Client: What are we starting from, and how does it sit?

Consultant: The target is a thioesterase from Bacteroidota, possibly a single domain of it, and the binder is a nanobody. All structures and binding outcomes here are computed by a model, and none is measured in an assay.

Client: These are the sequences, each numbered sequentially rather than by an antibody scheme.

Target: MNTESVYIHKVRVRYAECDKMGFVHHSNWALYFEEARTEQMRAKGITYKDMEDNGLIMPVKSMNIDFKRAGRYDDLLSIEIWIEGIPEIRCTFMYKTYNQHGELLNTASMVMFYARKSDLRPIKIPSIISEKYGF

Starting nanobody: QVQLVETGGGLVQAGGSLRLSCATSGFDFSFFDMGWYRQAPGKERELVASITHSGRPKYADSVKGRFTISRDNAKNTISLEMNSLKPDDTAVYYCNIVALVDDDPDNWGQGTQVTVSS

Predicted starting complex, target first:
């Protein structure tokens, strides 16, 4: 893993994101990962909104999450995100989430593909995007 | 609706020159890398020149030094200046984004015929 390609996103777990047992409900992890991905791209100089405004969308093909430990109300999460390999038609995002004590809470992967918004046609990653990530 | 209109083809003698033009609409042209492709009878469509969103060109070995691709993002057009034409350059020429992953006919324009006589 190239440490220069890893982005770290911070999230403070809110009360509303937890179930009755005080654990982060599994559905909220997808939202945290979306936020991490969006902010990673923003840090590279282009927003997801800008991509959509220019006619590029990234549908999700699949997502996998492997839970190790529960997240809890008021945890300060560190979500590491990076891209595995060199994307062409698909882009695989990898995630590791740690709490404020450095304990690994989960690992995840999300396979997305690039599509032209106007006709929903799958396309290869445009160079304007791959350049932002250093490919 | 995406539209791609190629023009500028014709019949020329070997050694001659042509300039192709492609007018595009229906997508955010300046966001995408663009290319000129060609398809000779009985052959698959091949990329002969491409140009990035920022204007950096690349060429197939068969056309390097003879063809020049350019783009005008203000007019949503790309062009291909073809010099020192050879009979092997005879084909229908098409423009499109470089990112395409299939040959769906609905994604291509009519093309423009280039015929190089010996």

Consultant: In the nanobody's CDR1, Asp28 rests against the target's Asn54, Phe31 against Asn54, Leu56, Pro126, Ile128 and Ile129, and Phe32 against Pro126, while Asp33 hydrogen-bonds to Ser127. His53 in CDR2 meets the target's Ile128 and hydrogen-bonds to Glu131. In CDR3, Ala99 and Val101 lie along the target's loop around Ile123, with a backbone hydrogen bond from Ala99 to Lys124, and Asp102 forms a salt bridge with Arg121.

Client: Each step changes the parent sequence, meaning the best design so far. How does a variant with G26W and D28S bind compared with the start?

Consultant: It is predicted to bind more tightly, and becomes the parent sequence. In CDR1, neither Gly26 nor Trp26 holds a steady target contact, and Ser28 lies against the target's Asn54 as Asp28 does. The contacts don't explain the gain, and this step cannot credit either substitution alone.

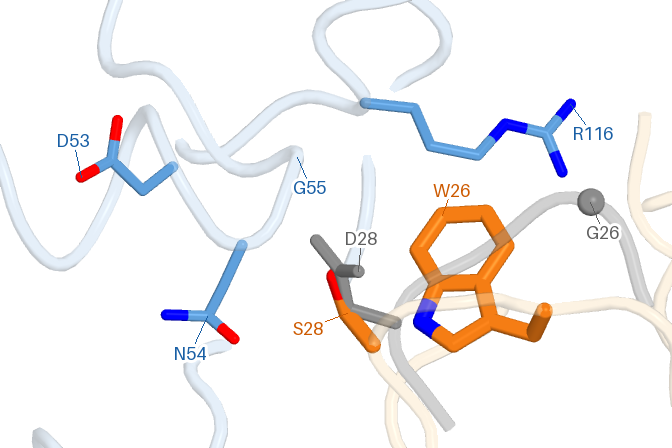
G26W and D28S near the target's Asp53, Asn54, Gly55 and Arg116, with old side chains gray, new ones orange and target residues blue. Here and below, any dashes link polar atoms that lie close in one sampled model; the discussion ignores those that don't recur across predictions.

Client: Does binding survive L100Q intact?

Consultant: Yes, it is predicted to be about the same, so the parent sequence stays. Leu100 in CDR3 only grazes the target's Arg116 and Ile123, and Gln100 grazes just Ile123, suggesting little depends on this side chain. Elsewhere, the binder's Ile97 gains contact with Ile123, while its Arg56 loses a salt bridge to Glu131.

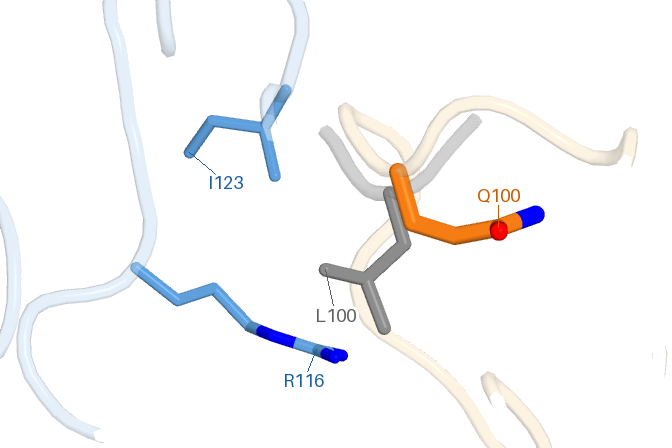
L100Q beside the target's Arg116 and Ile123.

Client: Is D33P an improvement or a regression?

Consultant: A large predicted regression. Asp33 in CDR1 hydrogen-bonds to the target's Ser127, whereas the proline variant cannot be placed reliably. Proline lacks a polar side chain and restricts the backbone, and either could matter.

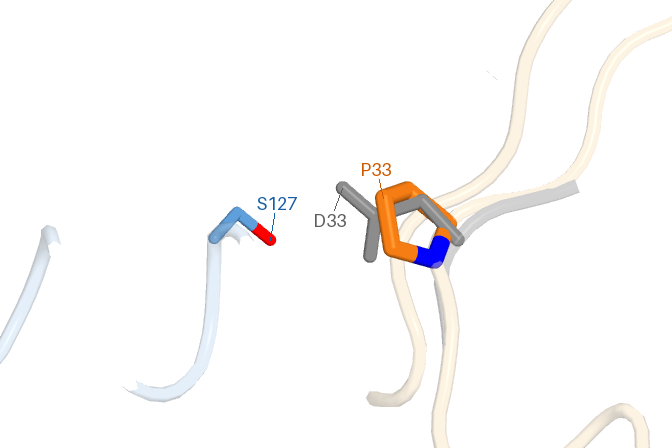
D33P by the target's Ser127, with the variant overlaid on the parent's pose.

Client: How would binding shift with S28F?

Consultant: It would likely weaken sharply. Ser28 sits against the target's Asn54, and with phenylalanine no dependable binding arrangement emerges. A bulky ring may be a poor fit beside that polar residue.

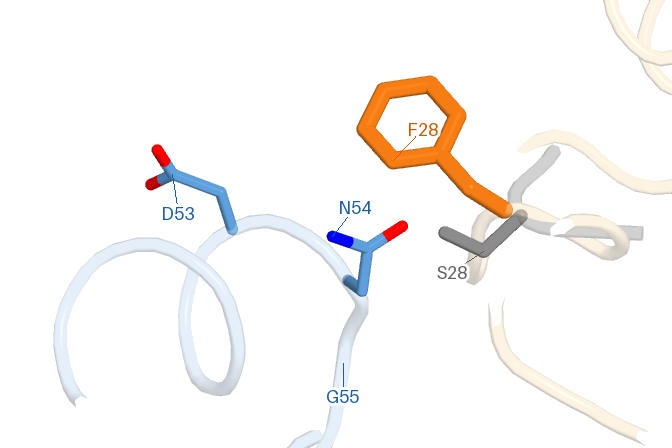
S28F near the target's Asp53, Asn54 and Gly55.

Client: Does D33E weaken binding?

Consultant: Yes, severely, in the prediction. Glutamate keeps the charge of Asp33 but reaches one carbon farther, and the model no longer settles on a pose. Charge alone appears insufficient opposite the target's Ser127.

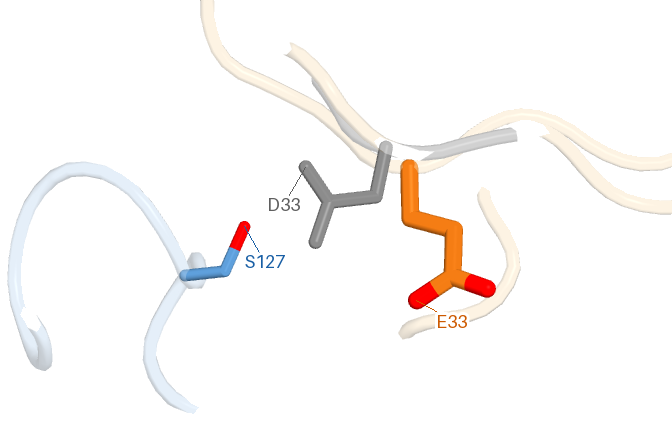
D33E next to the target's Ser127.

Client: Does F27L together with F31H represent an improvement?

Consultant: No, a large computed regression, with no trustworthy pose. In this parent's CDR1, Phe27 has no steady target contact, while Phe31 lies against the target's Asn54, Ile128 and Ile129. Putting polar histidine beside those isoleucines is a plausible cause, but the paired substitutions leave that unproven.

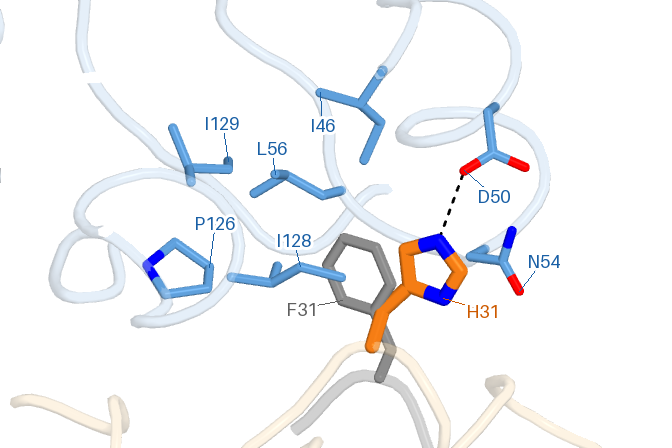
F31H among the target's Ile46, Asn54, Leu56, Pro126, Ile128 and Ile129.

Client: How does the P105L variant compare with the parent sequence?

Consultant: It is predicted to bind about equally, and isn't carried forward. Pro105 in CDR3 has no steady contact, whereas Leu105 makes a backbone hydrogen bond to the target's Arg121. The binder's Ile97 also gains contact with Ile123, and its Asn107 hydrogen-bonds to Asp119. However, salt bridges from its Arg56 to Glu131 and its Asp104 to Arg121 disappear, so gains and losses may cancel.

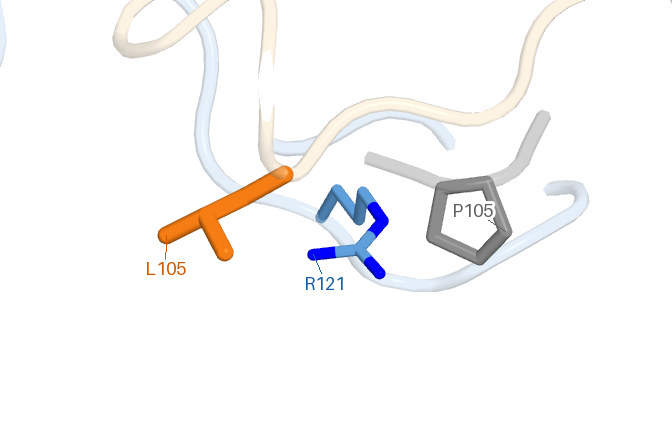
P105L by the target's Arg121, with the earlier binder overlaid on the new pose.

Client: Does binding come through F31Q intact?

Consultant: No, it is predicted to weaken greatly, and the variant's placement is uncertain. Phe31's ring covers the target's Asn54, Ile128 and Ile129, and a flexible, polar glutamine is probably a poor cover for that largely hydrophobic patch.

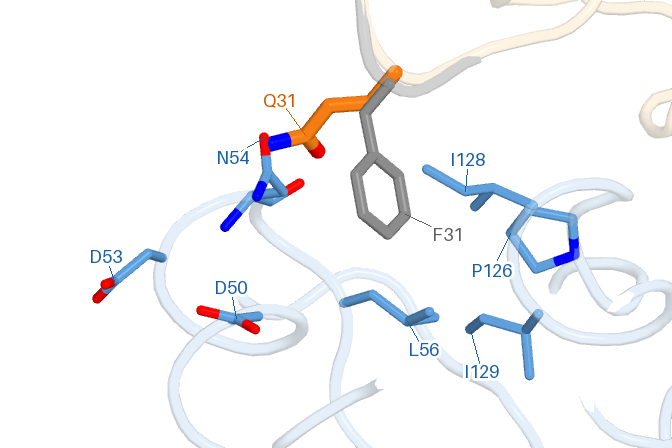
F31Q overlaid on the parent's pose, near the target's Asn54, Leu56, Pro126, Ile128 and Ile129.

Client: Is F29V a gain or a loss for binding?

Consultant: A predicted gain, and it joins the parent sequence. Neither Phe29 nor Val29 steadily touches the target. However, the binder's Phe32 now reaches the target's Gly55 and Leu56, although its Arg56 loses the salt bridge to Glu131. The smaller side chain may act indirectly, letting CDR1 settle differently.

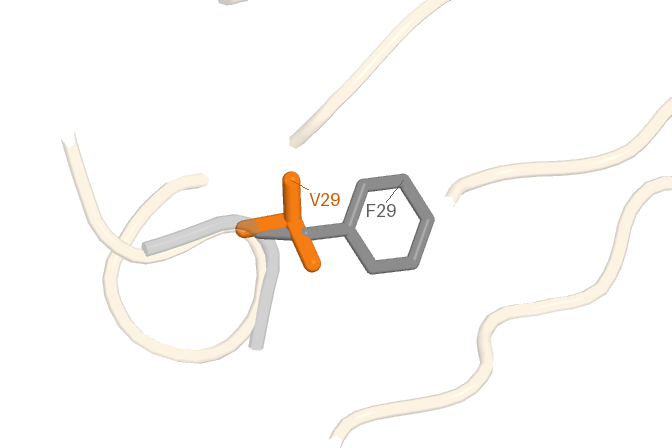
F29V, with no target residue close enough to be drawn.

Client: What would T52I do to binding?

Consultant: It would likely weaken it. Thr52 in CDR2 has no steady target contact, and Ile52 merely brushes the target's Ser127. Losing a hydroxyl near that polar residue could be unfavorable, but the contacts give no clear explanation.

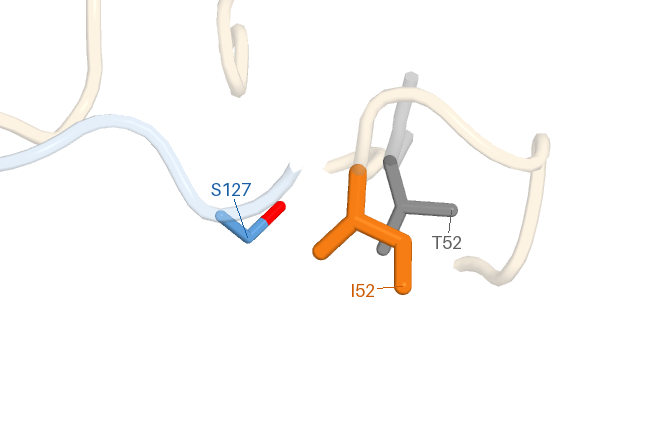
T52I near the target's Ser127.

Client: Does F31T weaken binding?

Consultant: Yes, the predicted loss is large, and no reliable pose remains. In this parent, Phe31 nestles among the target's Ile46, Met51, Asn54, Leu56, Ile128 and Ile129. Threonine is probably too small and polar to fill that space.

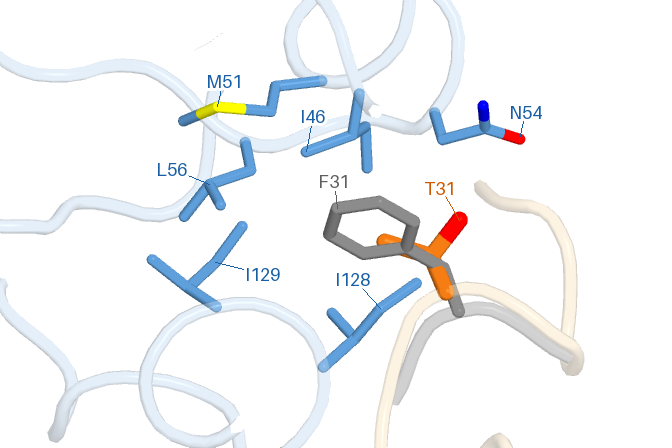
F31T amid the target's Ile46, Met51, Asn54, Leu56, Ile128 and Ile129.

Client: Does D33T improve binding?

Consultant: No, it is a large modelled regression. Thr33 keeps the hydrogen bond to the target's Ser127, though the binder's Phe32 loses contact with Gly55. That hydrogen bond alone seems not to be enough. Taken with proline and glutamate, this suggests that aspartate's short reach and negative charge matter together.

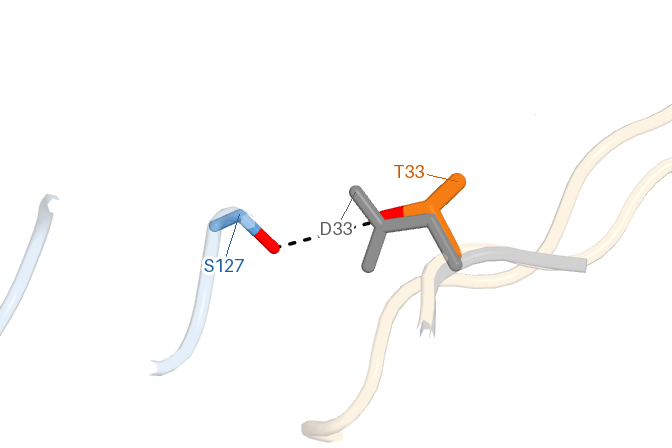
D33T beside the target's Ser127.

Client: How does the F32I variant bind relative to the parent sequence?

Consultant: More tightly, by prediction, so it becomes the new parent. Phe32 in CDR1 touches the target's Gly55, Leu56 and Pro126, while Ile32 keeps only Pro126. The binder's Phe27, however, now lies against Gly55, Arg116 and Ile123, and its Trp26 leaves Ser118. The smaller hydrophobic side chain may make room for Phe27 to reach the target.

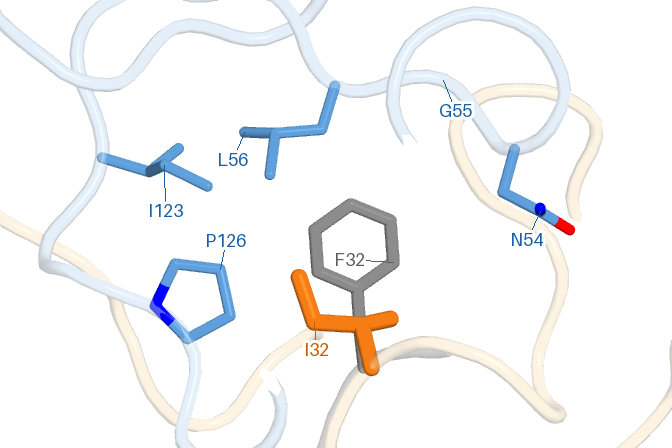
F32I near the target's Asn54, Gly55, Leu56, Ile123 and Pro126.

Client: Does binding hold up under A99W?

Consultant: No, it is predicted to weaken. In CDR3, Trp99 keeps alanine's packing and backbone hydrogen bond with the target's Lys124, and adds contacts with Pro126 and Ser127. The binder's Phe27 also reaches Leu56. These additions don't explain a loss, though a large ring might strain the fit where the backbones meet.

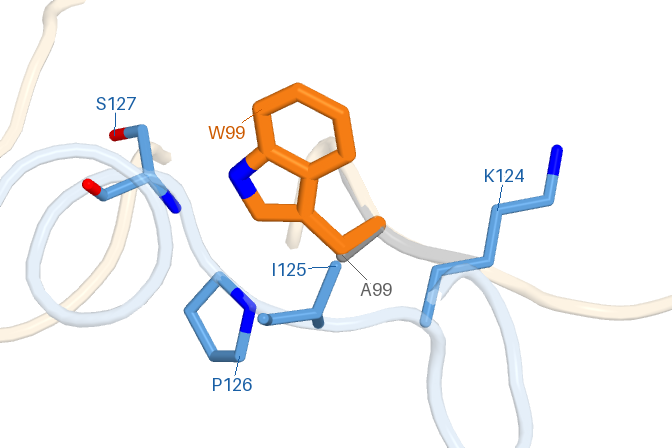
A99W along the target's Lys124, Ile125, Pro126 and Ser127.

Client: On the current parent sequence, is S28F an improvement or a regression?

Consultant: A large predicted regression. Ser28 now nestles against the target's Asn54 and hydrogen-bonds to it through both backbone and side chain. Phe28 gives all that up and lies against Arg116 instead. Both attempts suggest that the ring doesn't fit beside Asn54.

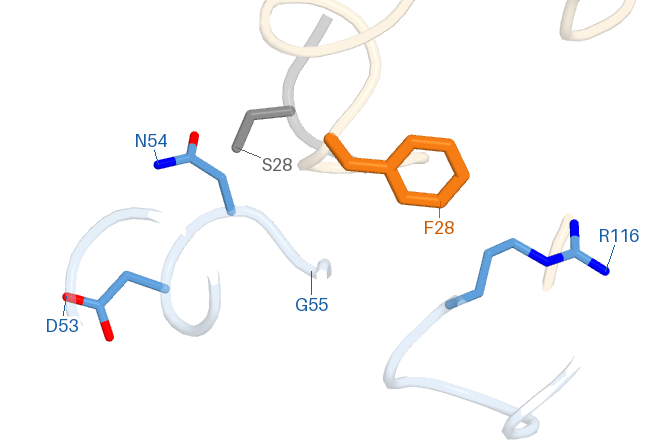
S28F near the target's Asp53, Asn54, Gly55 and Arg116.

Client: How would binding shift if the binder took on F27V?

Consultant: It would likely weaken. Phe27 spans the target's Gly55, Arg116 and Ile123, whereas Val27 only skims Asn54 and Leu56. The binder's Trp26 picks up Leu56 and its Phe31 picks up Asp50, but these apparently don't replace the ring's broad contact.

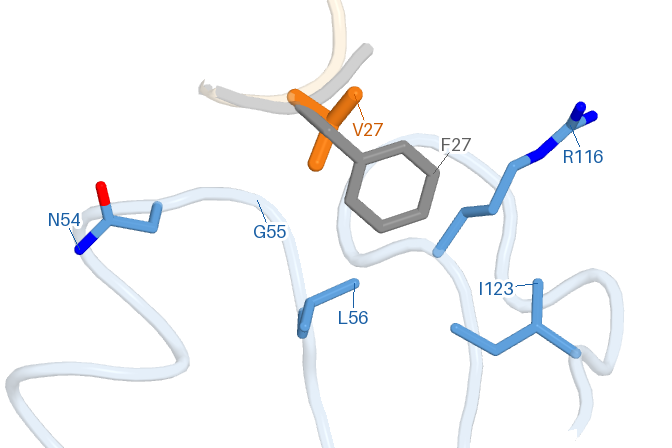
F27V among the target's Asn54, Gly55, Leu56, Arg116 and Ile123.

Client: Does F31H by itself weaken binding?

Consultant: Yes, greatly, according to the model, which finds no convincing pose. Phe31 here contacts the target's Ile46, Met51, Asn54, Leu56 and Ile128. Histidine is aromatic but smaller and more polar, so, with glutamine and threonine, it points to a need for a large hydrophobic side chain.

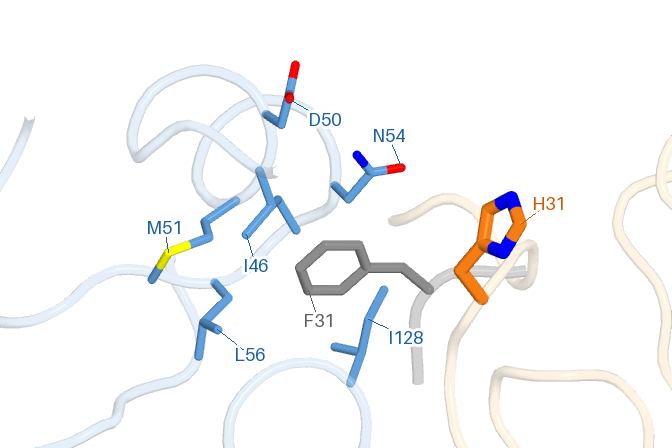
F31H overlaid on the parent's pose, near the target's Ile46, Met51, Asn54, Leu56 and Ile128.

Client: Does W26G represent an improvement?

Consultant: No, a large predicted regression. Trp26 now lies against the target's Arg116, while Gly26 hardly reaches Gly55 and Ser118. The binder's Phe27 also loses Gly55, Arg116 and Ile123. Its Val2 gains contact with Arg116 and a backbone hydrogen bond to Ser118, and its Phe31 meets Asp50, apparently without compensating. In this parent, tryptophan seems both to cover the arginine and to hold Phe27 in place.

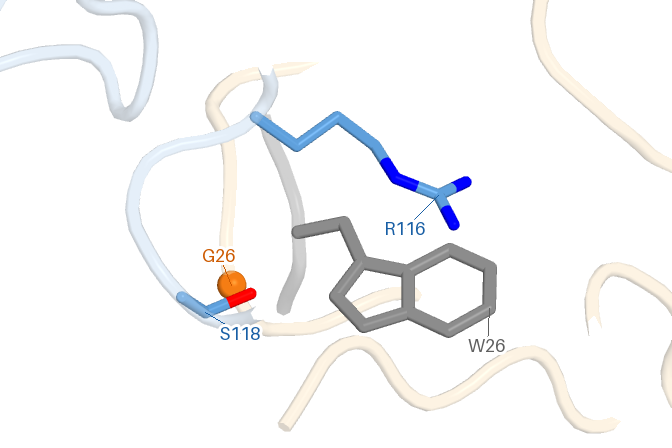
W26G near the target's Arg116 and Ser118.

Client: Which design comes out best overall?

Consultant: The one carrying G26W, D28S, F29V and F32I, all in CDR1. It is predicted to bind far better than the start, though its modelled interface is only moderately confident.

Final nanobody: QVQLVETGGGLVQAGGSLRLSCATSWFSVSFIDMGWYRQAPGKERELVASITHSGRPKYADSVKGRFTISRDNAKNTISLEMNSLKPDDTAVYYCNIVALVDDDPDNWGQGTQVTVSS

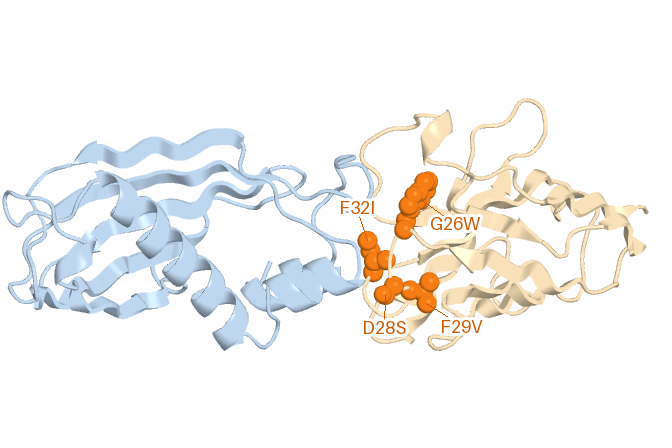
The final complex, with the target pale blue, the binder pale orange and side chains that differ from the start as orange spheres.

Client: So what does this target want from a binder?

Consultant: The predictions favor a CDR1 that combines large hydrophobic rings with short polar side chains. Phe31 fills the patch around the target's Ile46, Met51, Leu56 and Ile128, Trp26 covers Arg116, and Phe27 spans Gly55, Arg116 and Ile123. Small, polar Ser28 suits the target's Asn54, and Asp33 is preferred to every alternative tried opposite Ser127. Valine at binder position 29 and isoleucine at 32 do better than phenylalanine, perhaps by letting the loop settle.

Beyond CDR1, the binder's Ile97, Ala99 and Val101 follow the target's loop around Ile123 and Lys124, its Asp104 and Asn107 engage Arg121, and its His53 hydrogen-bonds to Glu131. Of these, only Ala99 is tested by substitution. Binder positions 100 and 105 tolerate the changes tried, without benefit.

The predictions argue against smaller or polar residues at binder position 31, shrinking 26 or 27, bulky rings at 28 or 99, replacing Asp33, and isoleucine at 52. They favor a close fit across the whole loop over extra contacts from any one side chain.